# Editing a minibinder against a bacterial phosphoesterase

The target is a bacterial phosphoesterase, and the sequence used here may be a single domain of the protein.

Target sequence: MLVGIIADSHDHVPMIQRACEVFNRRAVAMVFHAGDYIAPFSLNPLNQLLTCEYRGVFGNNDGEQRGLQKTANNRLCASPAAFTVGEWQVLVAHDLPAPVEAAADTSYRLIIFGHTHRPEVKRVGDTLLVNPGECGGWLFGRSTVAIADLSTLTAEIIDL

Starting minibinder, 64 residues: SRRERIEREFEEREREFRELGAEDLAKAVRIQKGQVLEYLDGYTDLDVKFIFKSFRDLYRHKQQ

Predicted starting complex, target first:
Amino acid sequence: MLVGIIADSHDHVPMIQRACEVFNRRAVAMVFHAGDYIAPFSLNPLNQLLTCEYRGVFGNNDGEQRGLQKTANNRLCASPAAFTVGEWQVLVAHDLPAPVEAAADTSYRLIIFGHTHRPEVKRVGDTLLVNPGECGGWLFGRSTVAIADLSTLTAEIIDL
Amino acid sequence: SRRERIEREFEEREREFRELGAEDLAKAVRIQKGQVLEYLDGYTDLDVKFIFKSFRDLYRHKQQ
């Protein structure tokens, strides 16, 4: 079972569109966004192009939360939030304090975070921790998303 | 006009980052200015304020 992971998109609409294309081609079952969208219209590609459902949390730069929530049709939550995907629990947090391994908990198959803009995949026991990097590509010039396989507990960082 | 005010705000931020030696962020501000001005009716003044906040936060992360 594949899930798509995106964060820190910072209104970079062409990159969000490419992310949706990747997730659609890989037929992910669900997409999680770890925050920092920022403006509500940046959700339009997710609403218009994704062939699956998405959920997300607010990031530290998401100040127009009412507009974001309306545009997302109430799919967004305060960070952190847990979601069920099949038999698995997935935790989405915009930020995790270092060391991120300390957040590992047998309650969660997958823990998603963002904020640092650095892609990261770590496995601690039966928990996978994933930062998809920055979809927006503004800080480090490398636009990425991730796809995690909940059955094999692996993830792939994908350049857009 | 609102368009002219927002354009000046982006240009000032671009200039500030260039003066700080943060050329990559200055370029990102310039690119985002174009997107915001093209779709101006989709951005509230609060949206723009948080865009600028996000660039300040990115700069601070880069200094760490």
């Amino acid at each position: 079972m594949l899930v798509g992971i995106i964060a820190d998109s910072h209104d970079h609409v062409p990159m969000i569109q490419r992310a949706c294309e990747v997730f659609n081609r890989r037929a992910v079952a669900m997409v999680f966004h770890a925050g920092d969208y920022i403006a509500p219209f940046s959700l339009n590609p997710l609403n218009q192009l994704l062939t699956c459902e998405y959920r997300g949390v607010f990031g530290n730069n998401d100040g127009e939360q009412r507009g974001l929530q309306k545009t997302a049709n109430n799919r967004l939550c305060a960070s952190p939030a847990a979601f069920t995907v099949g038999e698995w629990q997935v935790l989405v947090a915009h930020d995790l304090p270092a060391p991120v391994e300390a957040a590992a908990d047998t309650s969660y198959r997958l823990i998603i975070f963002g904020h640092t803009h650095r892609p990261e995949v770590k496995r601690v026991g039966d928990t996978l921790l994933v930062n998809p990097g920055e979809c927006g590509g503004w800080l480090f010039g490398r636009s990425t998303v991730a796809i995690a396989d909940l059955s094999t507990l692996t993830a792939e960082i994908i350049d857009l | 006009s609102r368009r002219e005010r927002i354009e000046r705000e982006f240009e000032e931020r671009e200039r500030e980052f260039r003066e700080l030696g943060a050329e990559d962020l200055a370029k990102a501000v310039r690119i985002q200015k174009g997107q915001v001005l093209e779709y101006l009716d989709g951005y509230t003044d609060l949206d723009v304020k948080f865009i600028f906040k996000s660039f300040r936060d990115l700069y601070r992360h880069k200094q760490q």

The site on the target is mostly loops, which carry H10, D11, H12, D36, I38, A39, N60, N61, G63, E64, H115, H117, W138 and L139. Target helices contribute V13, P14, P40 and F41.

All structures and binding changes here are computed by a model that assesses predicted interfaces, and none is measured. Each variant is built from the running best, initially the starting design, and compared with it. Edited positions always belong to the binder.

## 1. Positions 40 and 55

Q: What happens with L to D at position 40 and F to W at position 55?

A: Predicted affinity rises sharply, and this variant becomes the running best. The starting design cannot be placed reliably on the target. Now binder W55, in helix 3, rests against target W138, while binder D40, in a loop, makes no lasting contact. The larger aromatic ring may help anchor the binder, but the two edits are not separated, so neither can take the credit.

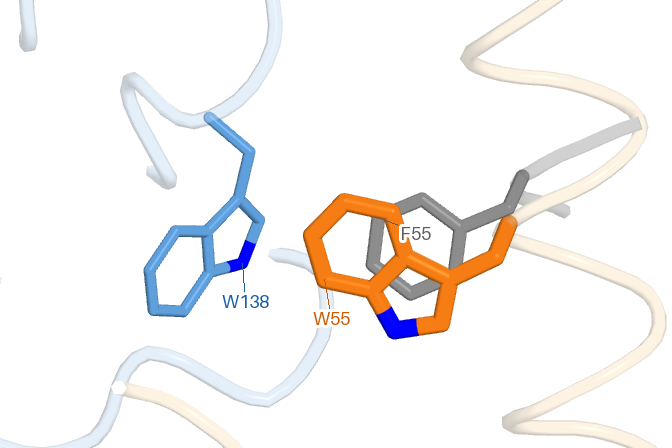
F to W at position 55 beside target W138, with the old side chain gray, the new one orange and the target blue. Here and below, any dashes link polar atoms that lie close in one sampled model; the description keeps to bonds found in a majority of the models.

## 2. Positions 51 and 58

Q: What about I to L at position 51 with L to I at position 58?

A: Predicted binding is much weaker, and the running best stays. In helix 3, binder I51 lies against target D11, A39 and F41, and binder L58 against target H10 and W138. The variant has no dependable placement. Both edits preserve size and hydrophobicity while moving a branch, which suggests that shape matters at one or both positions.

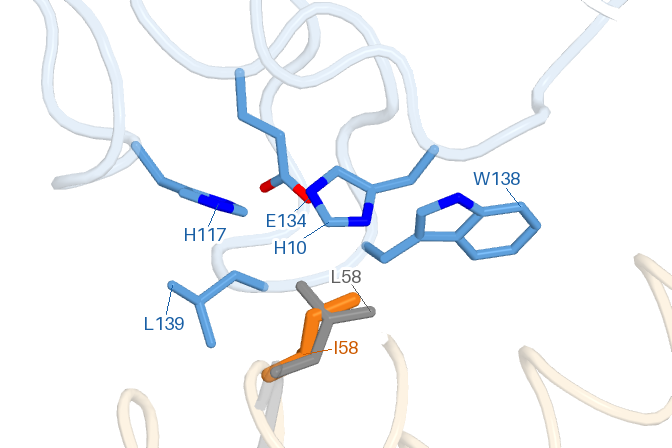
L to I at position 58, near target H10, W138 and L139.

## 3. Position 58

Q: What does L to V at position 58 do alone?

A: Predicted affinity falls steeply, so the edit is dropped. The model no longer settles on a bound arrangement. Valine is shorter and branches next to the backbone, so it may fail to reach target H10 and W138 as leucine does, and it generally suits helices less well.

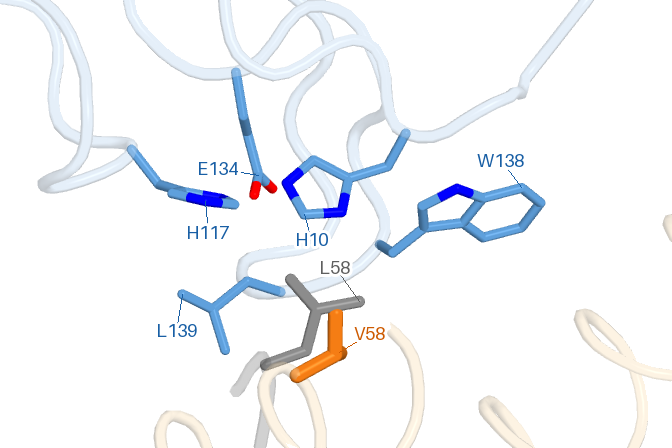
L to V at position 58, near target H10, W138 and L139.

## 4. Positions 35 and 47

Q: How do Q to H at position 35 and D to F at position 47 fare?

A: The pair is predicted to be very damaging and is not kept. Binder Q35, in helix 2, touches target P14 and hydrogen-bonds to target H12. Binder D47, in helix 3, sits against target A39 and P40, close to the like-charged E64. Although phenylalanine removes that charge, the variant's placement becomes uncertain. Either new ring may fit poorly.

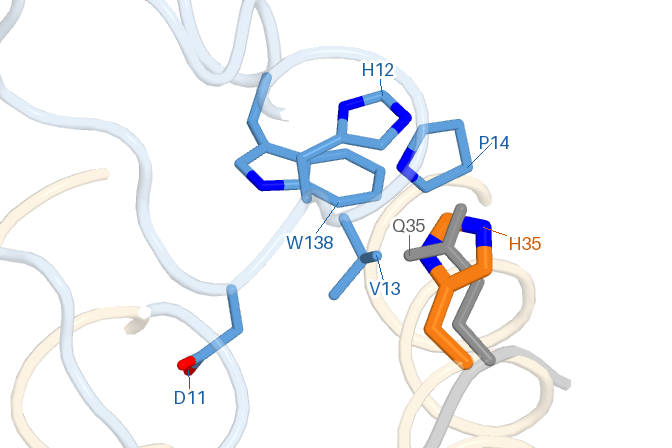
Q to H at position 35, near target H12, V13 and P14.

## 5. Position 61

Q: What follows from H to R at position 61?

A: The modelled interaction gets stronger, and R61 joins the running best. Histidine at this helix 3 position rests against target H115 and L139. Arginine keeps that packing and adds hydrogen bonds to H115, including its backbone, probably because its long side chain brings donors within reach. Binder L58 also gains contact with target L139, and binder D57 is no longer near the like-charged target D36.

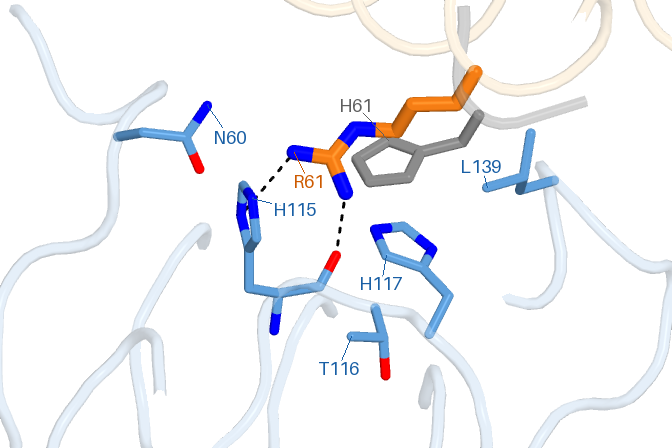
H to R at position 61, near target H115, H117 and L139.

## 6. Position 32

Q: What is the effect of Q to M at position 32?

A: Predicted binding is far weaker, so Q32 stays. This helix 2 glutamine hydrogen-bonds to the backbone of target H10 and leans on target W138. Methionine touches target D11 and W138 but cannot replace the amide's bond. Binder Q35 also trades its bond to target H12 for the backbone of V13, and binder R61 loses some contact with target H115. Glutamine may therefore help position the wider interface.

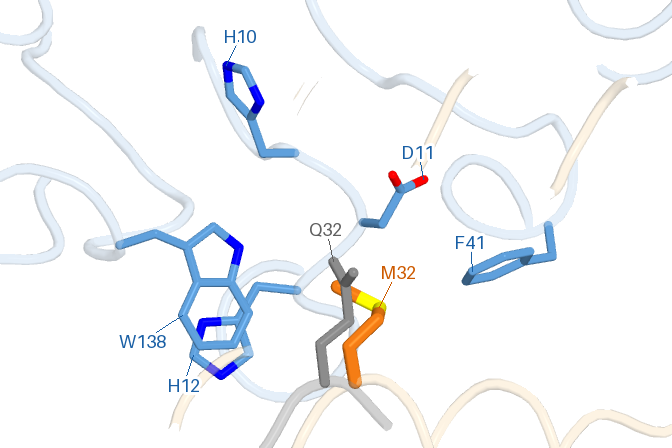
Q to M at position 32, near target H10, D11 and W138.

## 7. Positions 50 and 62

Q: What comes of F to L at position 50 and K to Q at position 62?

A: Predicted affinity falls a long way, and neither edit is kept. In helix 3, binder F50 covers target G63 and E64, while binder K62 lies along target L139 and hydrogen-bonds to its backbone. The variant yields no trustworthy complex, so its contacts cannot show whether the lost ring or the lost lysine matters more.

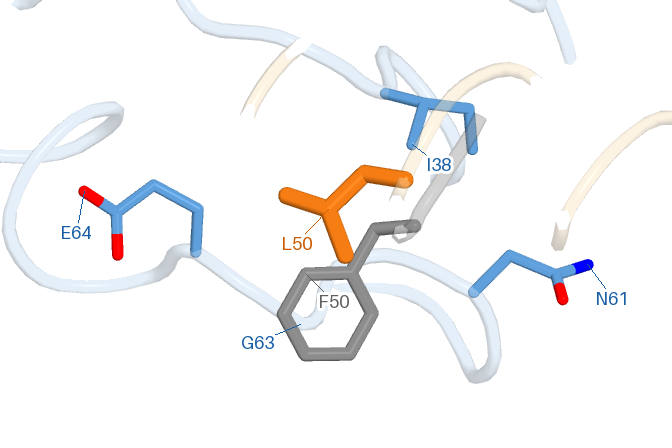
F to L at position 50, near target G63 and E64.

## 8. Positions 42 and 51

Q: What about G to Y at position 42 with I to R at position 51?

A: The modelled interaction gets much weaker, leaving the running best unchanged. Binder G42, in a loop, only grazes target F41, whereas binder I51 nestles against target D11, A39 and F41. No reliable placement emerges after the edits. A long, charged arginine may not fit this largely nonpolar spot, or the loop may need glycine's flexibility.

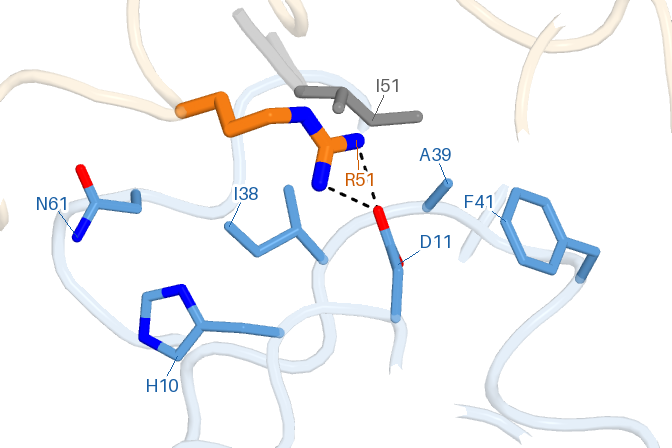
I to R at position 51, near target D11, A39 and F41.

## 9. Position 62

Q: How does K to R at position 62 fare?

A: Predicted affinity falls, and lysine is retained. Binder K62 both packs against target L139 and bonds to its backbone, but arginine only brushes that residue here. Since the charge is unchanged, side-chain geometry is the likelier explanation.

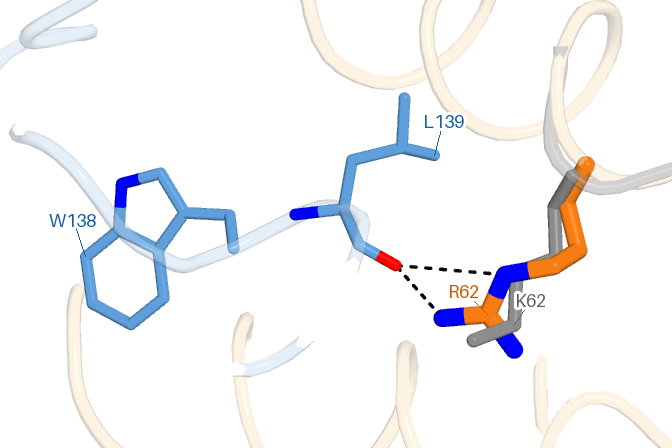
K to R at position 62, near target W138 and L139.

## 10. Position 28

Q: What does A to L at position 28 do?

A: It is predicted to be highly damaging, and alanine stays. Either side chain at this helix 2 position touches target W138. With leucine, however, binder W55 loses its contact with W138, and hydrogen bonds disappear from binder Q35 to target H12 and from binder R61 to target H115. The extra bulk may push neighboring contacts out of place.

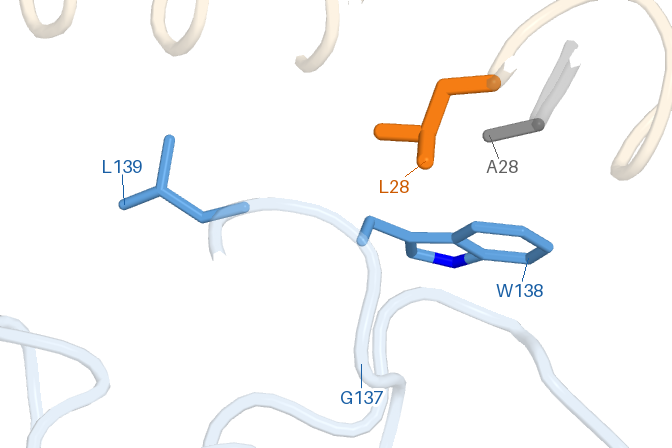
A to L at position 28, near target G137, W138 and L139.

## 11. Positions 46 and 50

Q: What happens with L to R at position 46 and F to Y at position 50?

A: Predicted binding is stronger, and both helix 3 edits enter the running best. Where binder L46 simply touches target E64, arginine forms a salt bridge with it. Binder Y50 covers target G63 and E64 as phenylalanine does. Pairing opposite charges is a plausible source of the gain, though a contribution from tyrosine cannot be excluded.

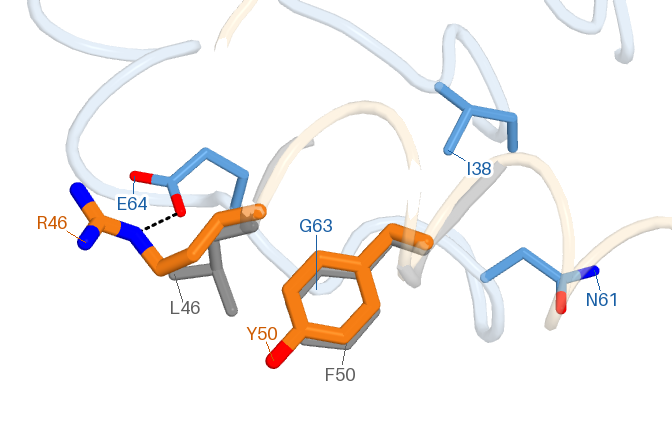
L to R at position 46 and F to Y at position 50, near target G63 and E64.

## 12. Positions 55 and 58

Q: What follows from W to F at position 55 and L to I at position 58?

A: Predicted affinity falls sharply, and both edits are discarded. Binder F55 still meets target W138, but I58 exchanges leucine's contact with target H10 for W138, keeping L139. Binder Q32 and Q35 gain bonds to the backbone of target D11 while losing contact with target W138 and the bond to target H12, respectively. Either edit may drive this rearrangement.

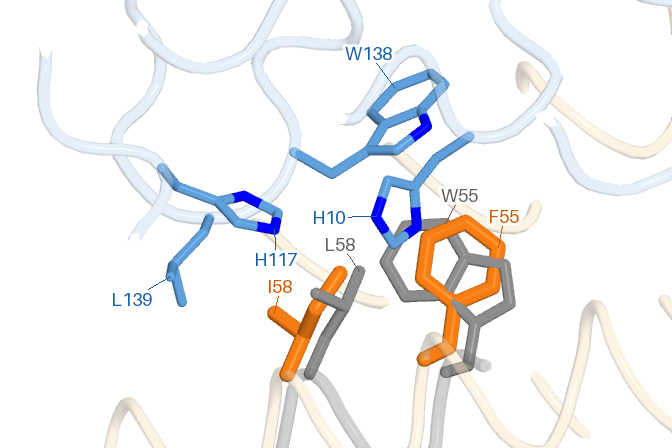
W to F at position 55 and L to I at position 58, near target H10, W138 and L139.

## 13. Positions 58 and 62

Q: How do L to I at position 58 and K to R at position 62 fare together?

A: The modelled interaction gets far weaker, so the running best stands. Binder I58 again touches target W138 and L139 instead of H10 and L139. Binder R62 still lies on target L139 but bonds to the backbone of W138 instead, and binder R61 loses a bond to target H115. The arginine edit alone costs less in variant 9, which points to isoleucine, although that comparison uses an earlier running best.

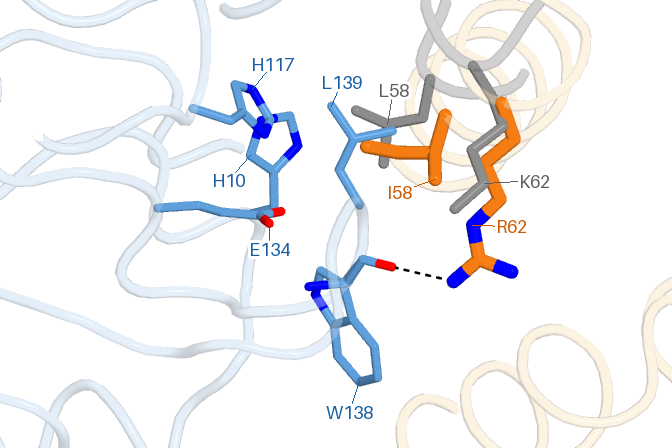
L to I at position 58 and K to R at position 62, near target H10, W138 and L139.

## 14. Positions 47 and 62

Q: What about D to S at position 47 with K to R at position 62?

A: The combination is predicted to be damaging and is set aside. Binder S47 avoids the like-charge pairing with target E64 and keeps contact with A39, but loses P40. Binder R62 bonds to the backbone of target W138 in place of L139. New contacts, including binder V36 and T44 against target F41, apparently fail to offset losses elsewhere at binder Q32, Q35 and Y43.

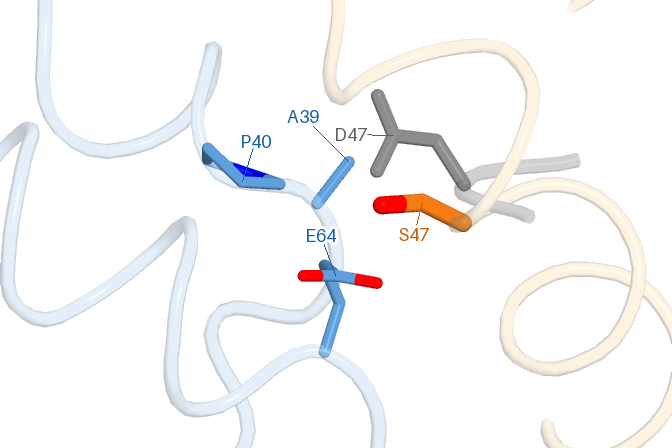
D to S at position 47, near target A39, P40 and E64.

## 15. Position 47

Q: What does D to S at position 47 do by itself?

A: Predicted binding is weaker, so aspartate remains. Serine hydrogen-bonds to target E64 but gives up the packing against target A39 and P40. Binder R46 loses its salt bridge to E64, and binder Q32 loses contact with target W138. Removing an apparent charge repulsion seems to cost more in surrounding contacts than it returns.

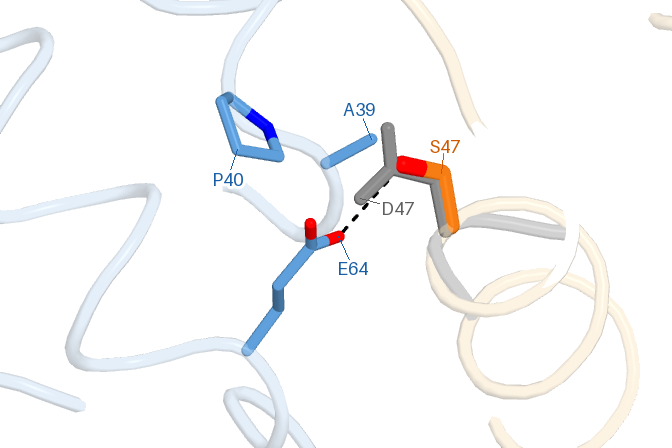
D to S at position 47, beside target A39, P40 and E64.

## 16. Positions 32 and 39

Q: What comes of Q to M at position 32 and Y to T at position 39?

A: Predicted affinity falls steeply, and neither helix 2 edit is kept. Binder M32 touches target D11, without glutamine's backbone bond to H10 or packing against W138. Binder Y39 spans target V13 and F41, whereas the smaller threonine reaches only F41. The methionine edit is already very costly alone in variant 6, so threonine's share is unclear.

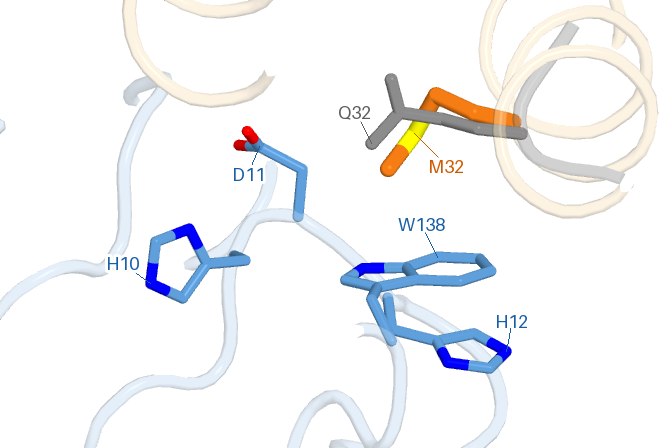
Q to M at position 32, near target H10, D11, H12 and W138.

## 17. Positions 46 and 50

Q: What happens with R to L at position 46 and Y to L at position 50?

A: These edits are predicted to be severely damaging and are dropped. Binder L46 touches target E64 but cannot form arginine's salt bridge. Binder L50 still meets target G63 and E64, while binder I51 loses target A39. Together with variant 7, this suggests that a flat ring covers the target glycine better, though position 50 is never edited alone.

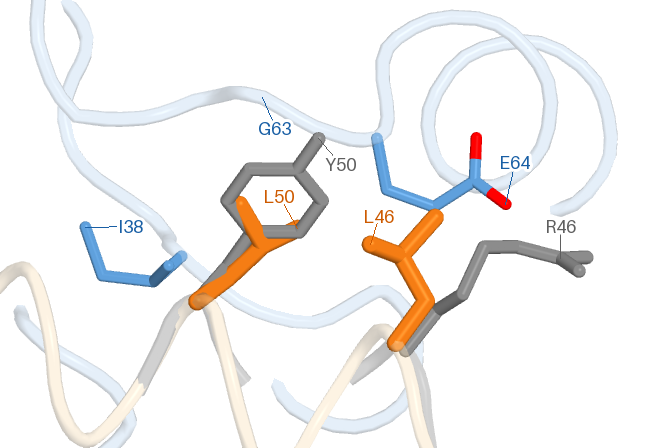
R to L at position 46 and Y to L at position 50, near target I38, G63 and E64.

## 18. Positions 31 and 42

Q: How do I to L at position 31 and G to L at position 42 fare?

A: The modelled interaction gets much weaker, and the running best holds. Binder position 31, in helix 2, touches target W138 with either side chain. Binder position 42 goes from skimming target F41 to skimming N44, and binder Q32 loses contact with target W138. These modest changes do not readily explain so large a drop.

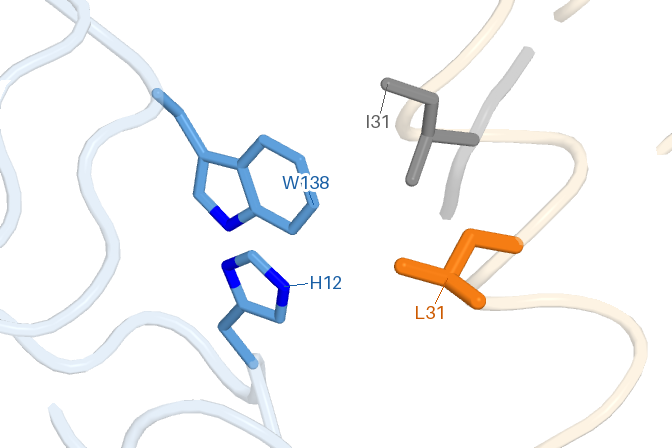
I to L at position 31, near target H12 and W138.

## 19. Positions 36 and 46

Q: What follows from V to A at position 36 and R to K at position 46?

A: Predicted binding is far weaker, and the variant is not kept. Binder A36, in helix 2, loses valine's faint contact with target F41. Binder K46 hardly reaches target E64, so the salt bridge disappears, and binder Q32 and Q35 lose their bonds to target H10 and H12. Arginine's longer reach may matter, but the two edits cannot be judged separately.

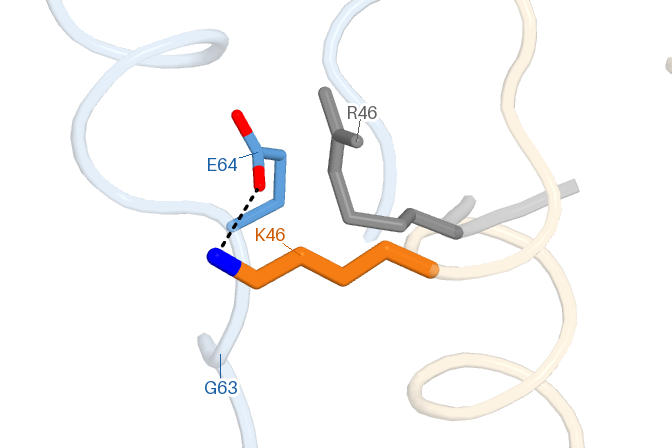
R to K at position 46, near target G63 and E64.

## The final design

The overall best is variant 11, with far stronger predicted binding than the start and a confidently modelled interface. It carries L to D at position 40, L to R at position 46, F to Y at position 50, F to W at position 55 and H to R at position 61.

Final sequence: SRRERIEREFEEREREFRELGAEDLAKAVRIQKGQVLEYDDGYTDRDVKYIFKSWRDLYRRKQQ

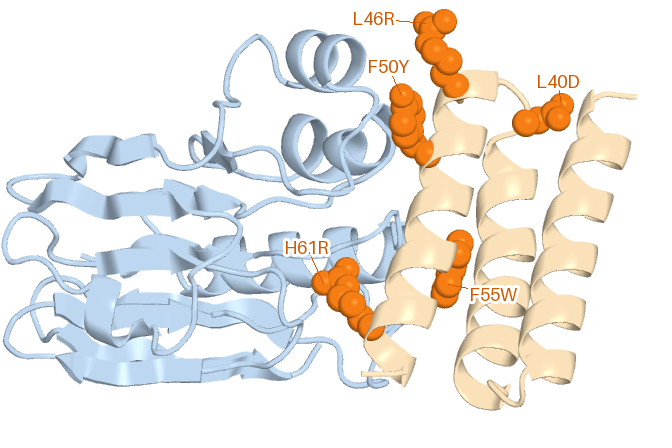
The whole final complex, with the target pale blue, the binder pale orange and side chains that differ from the start as orange spheres.

## What this target wants from a binder

The predictions favor closely fitted packing around target W138 and L139: a small alanine at binder position 28, isoleucine at 31, tryptophan at 55 and leucine at 58, which also reaches target H10. Around target F41, the favored design uses binder I51 and the aromatic Y39 and Y43. Among these positions, only 28 and 58 are tested by single edits.

They also favor polar side chains with suitable reach. Binder Q32 bonds to the backbone of target H10, binder R61 to target H115, and binder K62 to the backbone of target L139, and single edits support each choice. Paired edits suggest keeping binder Q35 by target H12, arginine at binder position 46 for target E64, and an aromatic ring at binder position 50 over target G63.

The predictions argue against bulk at binder position 28, methionine at 32, valine or isoleucine at 58, and serine in place of D47, despite the target's nearby negative charge. Even chemically similar replacements, such as arginine for lysine at binder position 62, can lower predicted affinity, so shape and reach appear to matter alongside charge and hydrophobicity.